A minibinder against a type VI secretion system domain-containing protein

The binder covers a mostly helical surface of its target, a type VI secretion system domain-containing protein from Gammaproteobacteria. A tryptophan lies toward one end of this surface, leucines, alanines and a valine run across it, and several basic side chains stand among and beside them.

Target sequence: AQGGRARFFWQFALARLCFVAKKYELAKAQLETLDQTLQESGLHAWEPDLALGVLHLLHSCCELLPQNHVVRERKEEIYRRLCHLDLEVVLE

Starting binder, 66 residues: MRRVEGMSRRERRRYAKRELIELAYYLKPSDEEKYEEIKEEIDEEDDPEELLDVFMKYQDEIEEVL

Here is the predicted structure of the unmutated complex.
């Protein structure tokens, strides 16, 4: 069976479960993998709501983890990507 | 997309139970008895962290049928 979209959705549900259990390091690791999948597959063009969901939750994980230069830099990078995908740019 | 940030403990429990049942449903066509067993286990657990452990126990089986 296949369904790259179904497997993506299942993996995102796992990341959300990790987040609600307050396992932020684990949730972040899962979301980073999902982000890589989005970029490699181009899925964000067909499923922008999934891409926004992944990036919003990844940003939240970065806010909740201990802050250092690496985490802040990643958070800023994610923020810039959220702004690119945000509805104010897409609402044309 | 439902956002999970800022949920109370009660909201996290409800969310986790709903998500776990939906994920376990993938097993129903191939192993309805296991699906029902998982549902009973989910119903018995109230802590979101423990509900994650339930998911992790069955993860490989669910992944096989995706």
């Amino acid at each position: 069976a296949q369904g790259g979209r179904a497997r993506f959705f299942w993996q995102f549900a796992l990341a959300r479960l990790c987040f609600v259990a307050k396992k932020y390091e684990l949730a972040k690791a899962q979301l980073e993998t999902l982000d890589q999948t989005l970029q490699e597959s181009g899925l964000h063009a067909w499923e922008p709501d999934l891409a926004l969901g992944v990036l919003h939750l990844l940003h939240s994980c970065c806010e909740l983890l201990p802050q250092n230069h690496v985490v802040r830099e990643r958070k800023e990078e994610i923020y810039r990507r959220l702004c690119h995908l945000d509805l104010e740019v897409v609402l044309e | 997309m439902r956002r999970v940030e800022g949920m109370s403990r009660r909201e996290r429990r409800r969310y986790a139970k709903r998500e776990l049942i939906e994920l376990a449903y993938y097993l129903k066509p191939s192993d309805e008895e296991k699906y029902e067993e998982i549902k009973e286990e989910i119903d018995e657990e109230d802590d979101p962290e423990e509900l994650l452990d339930v998911f992790m126990k069955y993860q490989d089986e669910i992944e096989e049928v995706l």

Every structure here is computed, and every statement about binding is drawn from those models, not from measurement.

At the start, the binder touches the target with its first and third helices and both terminal loops. Each mutant carries a single mutation and is compared with the template, the best design up to that point.

With glutamine in place of Arg12, in the binder's first helix, predicted binding is improved. The arginine hydrogen-bonds to the backbone of target Val20 but sits near the positive charge of target Lys22; glutamine simply rests against Val20. Relief of repulsion is an uncertain explanation, because binder Arg9 takes over both the hydrogen bond and the proximity to the lysine. This mutant becomes the template.

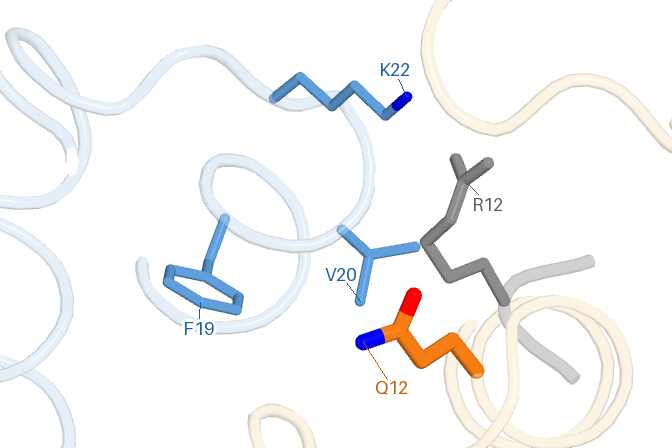
Glutamine (orange) in place of Arg12 (gray), with target Phe19, Val20 and Lys22 in blue. In every panel, a dashed line is a polar contact in that particular model; some don't hold up in repeat predictions, and the text doesn't count them.

Histidine in place of Phe55, in the third helix, leaves predicted binding essentially unchanged. Either ring lies against target Trp10, Leu14 and Leu17, so the smaller, more polar one appears to fill the same role. The template keeps phenylalanine.

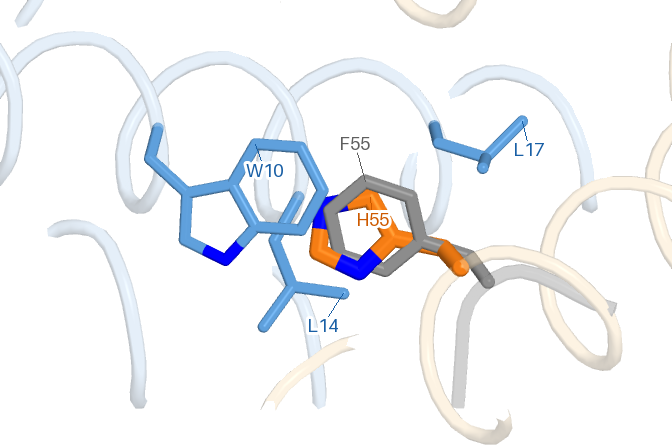
Histidine in place of Phe55, with target Trp10, Leu14 and Leu17.

The mutant with tyrosine in place of Gln12 is predicted to bind far more weakly. Glutamine touches target Val20, whereas the tyrosine mutant cannot be placed reliably on the target. A rigid ring may not fit where flexible arginine and glutamine do, but there are no dependable contacts to confirm this.

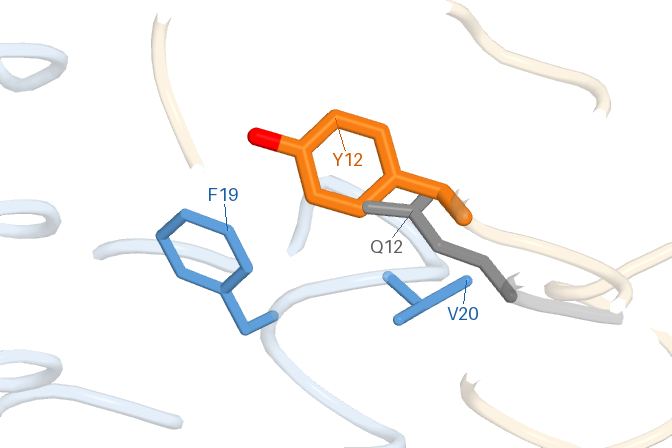
Tyrosine in place of Gln12, with target Phe19 and Val20.

With glutamine in place of Tyr26, in the first helix, predicted binding is unchanged. The tyrosine only grazes target Ala6 and the glutamine makes no lasting contact, so there seems to be little to lose. The mutation is not carried forward.

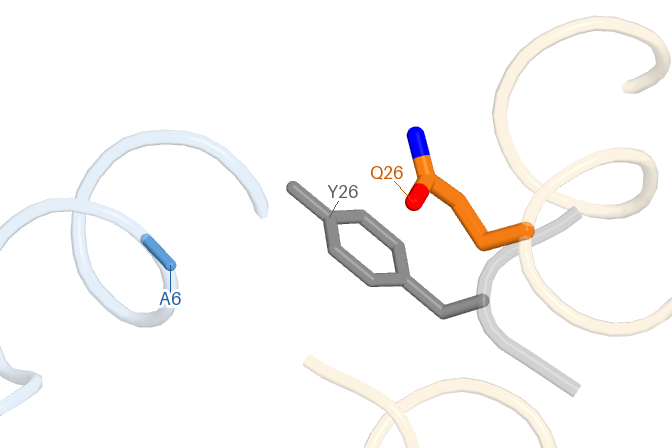
Glutamine in place of Tyr26, with target Ala6.

Leucine in place of Arg3, in the N-terminal loop, makes little difference to predicted binding. The arginine leans on target His56 and hydrogen-bonds to it, while leucine finds no stable partner. The binder shifts, however, and its Arg9 gains hydrogen bonds to target Tyr24 and the backbone of target Phe19, which may compensate. The template keeps Arg3.

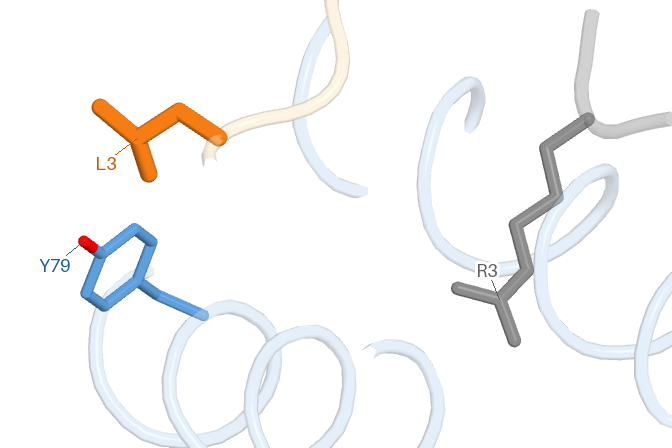
Leucine in place of Arg3, with the old binder laid onto the new pose and target Tyr79 drawn.

The mutant with phenylalanine in place of Val4, in the same loop, is predicted to bind more tightly. Valine touches target Arg16 and Val20; phenylalanine keeps both and extends to target Leu57. The larger side chain probably covers more nonpolar surface. Elsewhere, binder Ala16 meets target Leu17 and binder Leu20 meets target Trp10, although binder Glu5 and Gln12 lose contacts. Phe4 joins the template.

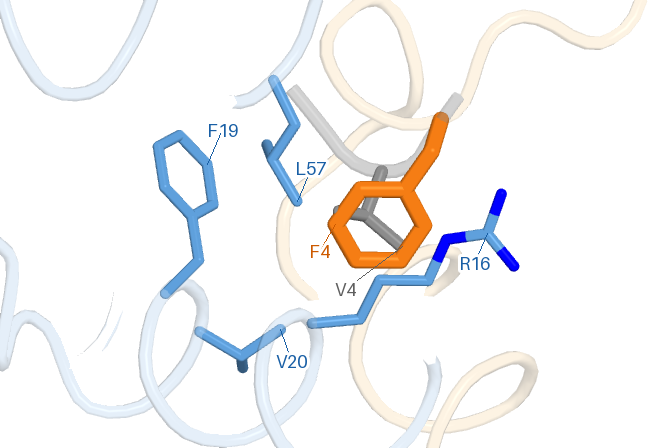
Phenylalanine in place of Val4, with target Arg16, Phe19, Val20 and Leu57.

With alanine in place of Glu63, in the third helix, predicted binding stays about the same. The glutamate hydrogen-bonds to target Trp10 and, through its backbone, to target Arg7, while alanine merely brushes Arg7. Such bonds may add little where water can substitute for them. The template retains Glu63.

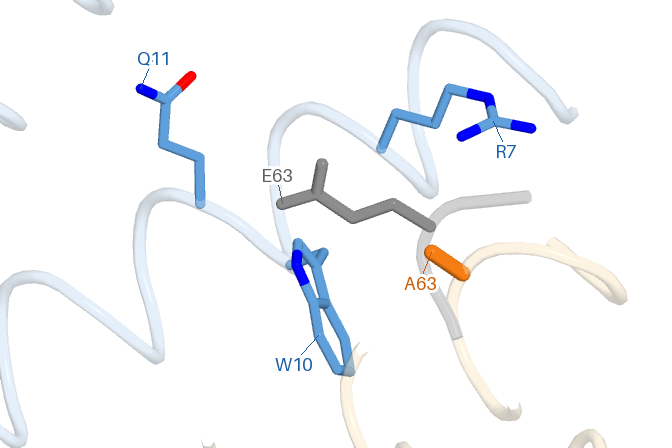
Alanine in place of Glu63, with target Arg7, Trp10 and Gln11.

Methionine in place of Leu52, in the third helix, reduces predicted binding. Leucine fits against target Leu17, Cys18 and Lys23, and methionine loses touch with the lysine. Both side chains are nonpolar and similar in size, which suggests that the branched, less flexible shape of leucine suits this site.

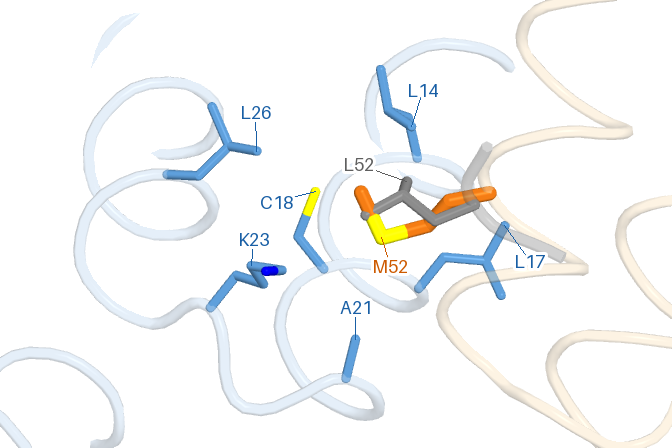
Methionine in place of Leu52, with target Leu17, Cys18, Lys23 and their neighbors.

Glycine in place of Leu23, in the first helix, leaves predicted binding unchanged. Leucine lies against target Phe9 and Trp10, whereas glycine scarcely reaches Trp10. Losing a nonpolar contact and putting glycine in a helix would usually carry a cost, and the contacts do not explain the tolerance. Leu23 stays in the template.

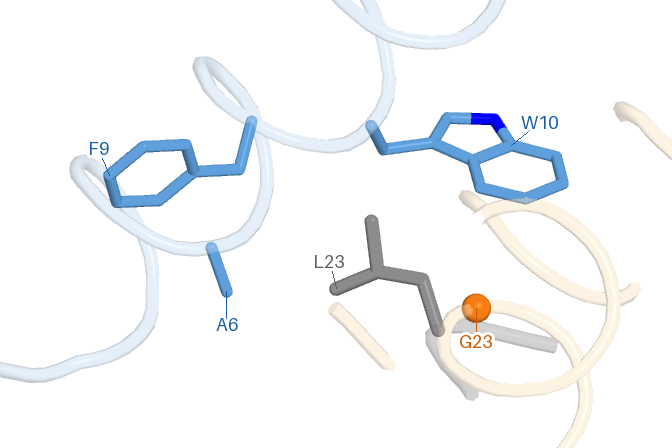
Glycine in place of Leu23, with target Ala6, Phe9 and Trp10.

With tyrosine in place of Leu66, the C-terminal residue, the binder is predicted to bind more weakly. Leucine touches target Ala6, Arg7 and Trp10, and tyrosine gives up Arg7. Binder Leu20 and Leu23 also lose contacts in this region, so the larger ring may disturb the seating of the first helix.

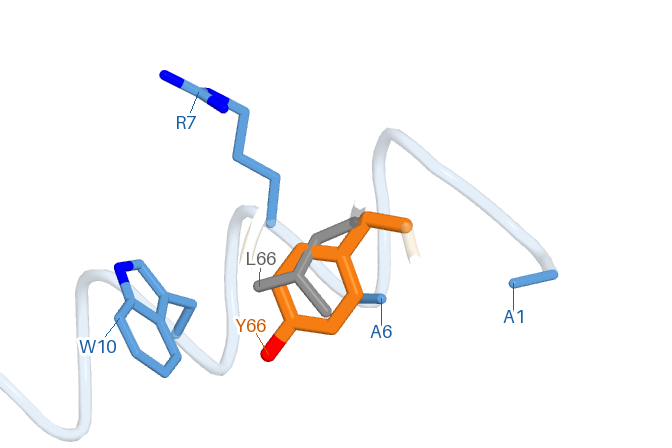
Tyrosine in place of Leu66, with target Ala1, Ala6, Arg7 and Trp10.

For valine in place of Leu20, in the first helix, predicted binding is reduced. Leucine spans target Trp10, Ala13, Leu14 and Leu17, but valine reaches only Trp10. The likely cause is that the shorter side chain leaves the nonpolar middle of the site poorly filled.

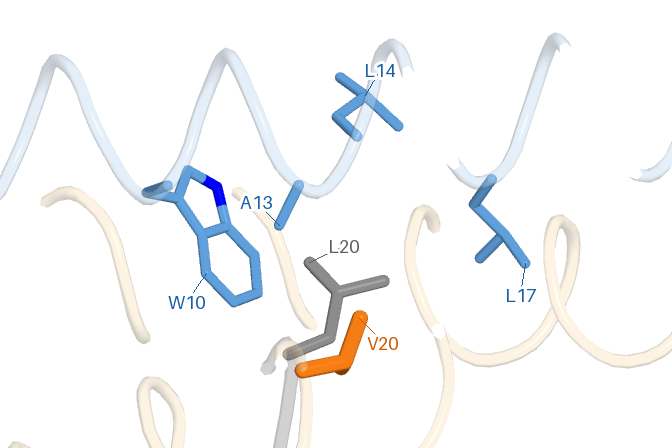
Valine in place of Leu20, with target Trp10, Ala13, Leu14 and Leu17.

Leucine in place of Pro48, in the third helix, greatly reduces predicted binding. Proline sits against target Val20 and Ala21, and with leucine no trustworthy arrangement of the complex emerges. The compact proline ring may permit a close approach that a projecting side chain obstructs.

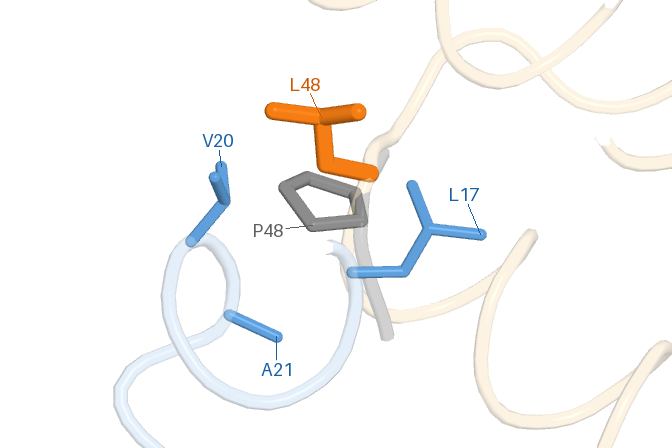
Leucine in place of Pro48, with target Leu17, Val20 and Ala21.

The mutant with methionine in place of Pro48 is predicted to bind more weakly. Methionine still touches target Val20 and Ala21, but binder Ala16, Leu20 and Leu23 each lose contact with a target neighbor. Extra bulk here may displace the first helix, with flexible methionine accommodated more easily than branched leucine.

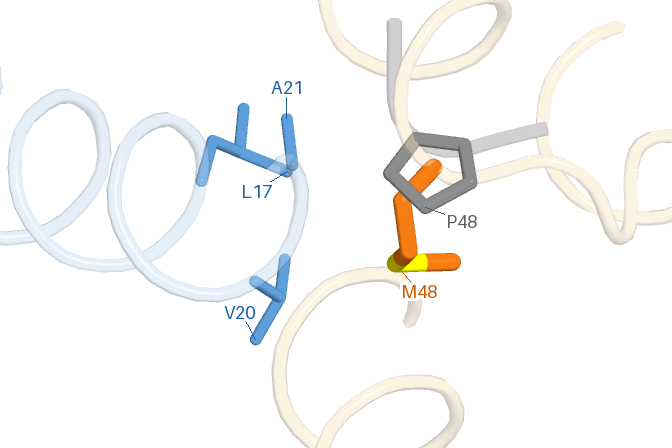
Methionine in place of Pro48, with target Leu17, Val20 and Ala21.

With leucine in place of Tyr26, predicted binding is unchanged. Both make only glancing contact with target Ala6. Aromatic, polar and aliphatic side chains thus fare alike here, as expected at the rim of an interface, and the template keeps tyrosine.

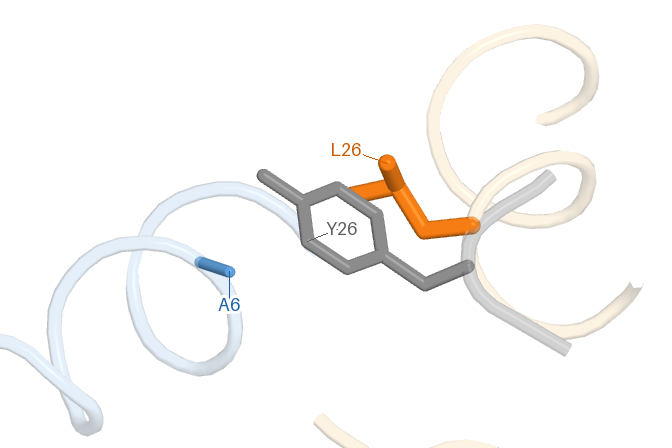
Leucine in place of Tyr26, with target Ala6.

Histidine in place of Phe55, now on the template carrying Phe4, improves predicted binding. In this template Phe55 touches only target Trp10. Histidine also reaches target Leu14 and Leu17 and hydrogen-bonds to the Trp10 backbone, which a phenylalanine ring cannot do. Binder Gln59 gains a hydrogen bond to the same tryptophan. The mutation was neutral before Phe4 was present, so its value seems to depend on how the rest of the binder sits. His55 is carried forward.

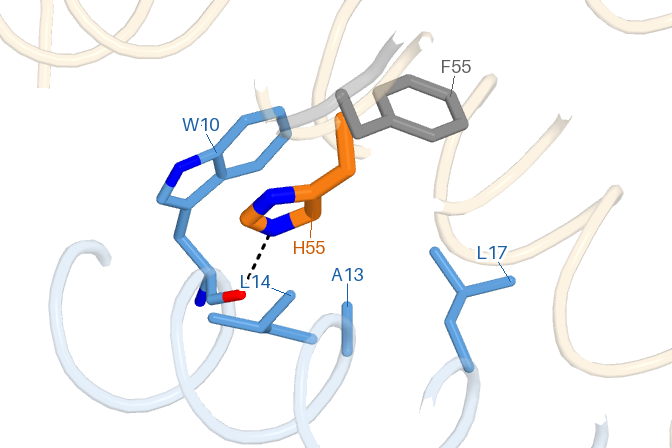
Histidine in place of Phe55, with target Trp10, Ala13, Leu14 and Leu17.

Glutamate in place of Gly6, in the N-terminal loop, has no appreciable effect on predicted binding. Neither residue makes persistent contact with the target, so the added negative charge apparently finds no partner among its basic side chains. The template is left as it is.

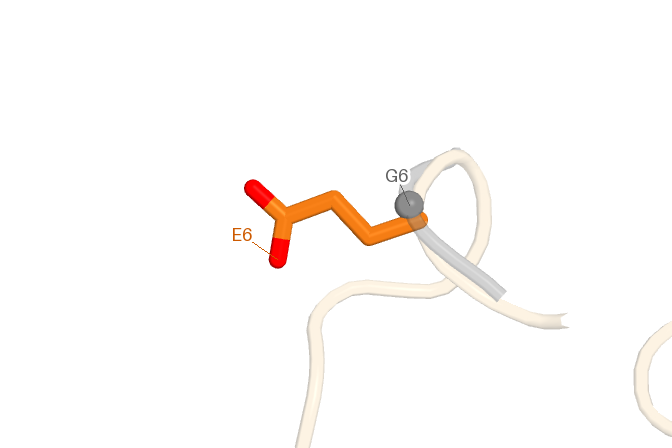
Glutamate in place of Gly6, with no target residue near enough to draw.

With asparagine in place of Gln59, in the third helix, predicted binding holds level. Both amides hydrogen-bond to target Trp10, which suggests that either length of side chain serves. Gln59 remains in the template.

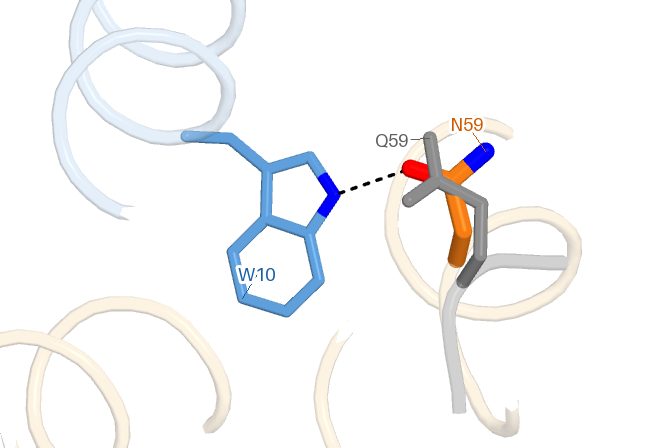
Asparagine in place of Gln59, with target Trp10.

The mutant with isoleucine in place of Phe4 is predicted to bind much more weakly. Phenylalanine here touches target Arg16, Phe19, Val20 and Leu57, and isoleucine keeps all but Phe19. Binder Gln59 also loses its hydrogen bond to target Trp10, while binder Glu5 and Gln12 gain contacts. Taken with the earlier valine, this suggests that an aromatic ring suits the site better than a beta-branched side chain, though the contacts do not fully explain so large a drop.

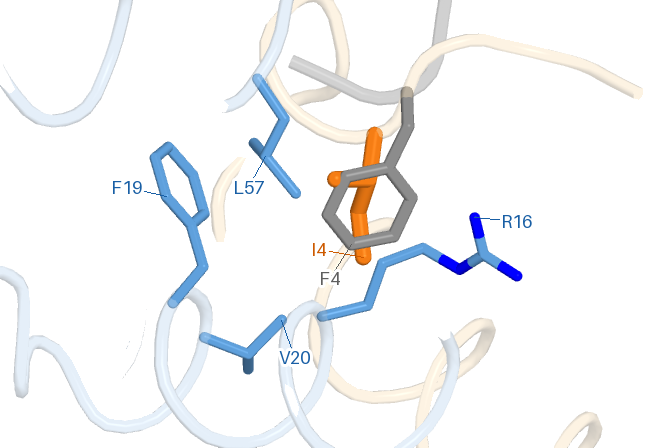
Isoleucine in place of Phe4, with target Arg16, Phe19, Val20 and Leu57.

The best design overall has phenylalanine in place of Val4, glutamine in place of Arg12 and histidine in place of Phe55. It is predicted to bind far more tightly than the starting binder, and its interface is modelled with confidence.

Final binder: MRRFEGMSRREQRRYAKRELIELAYYLKPSDEEKYEEIKEEIDEEDDPEELLDVHMKYQDEIEEVL

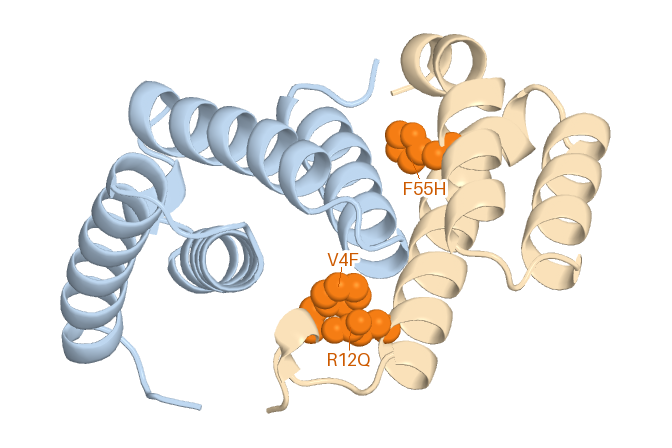
The final complex, with the target pale blue, the binder pale orange and the side chains that differ from the start as orange spheres.

The predictions favor a binder that covers the nonpolar stretch from target Trp10 to Ala21 with closely fitting side chains. On the binder, that means leucine at positions 20, 52 and 66 and compact proline at 48. They also favor an aromatic ring at binder position 4, against target Phe19, Val20 and Leu57, and glutamine at 12. With that ring present, histidine is preferred at 55, where it combines nonpolar contact with a hydrogen bond to the backbone of target Trp10; either amide serves at binder position 59. The final design retains salt bridges from binder Glu19 to target Arg16 and from binder Glu49 to target Lys23, but no mutant tests their worth.

The predictions disfavor beta-branched residues at binder position 4, tyrosine at 12 or 66, a shorter side chain at 20, added bulk at 48 and methionine at 52. They are indifferent to the single mutations tried at 3, 6, 23, 26 and 63. On this surface, nonpolar character alone appears insufficient, since even conservative changes of shape can reduce predicted binding.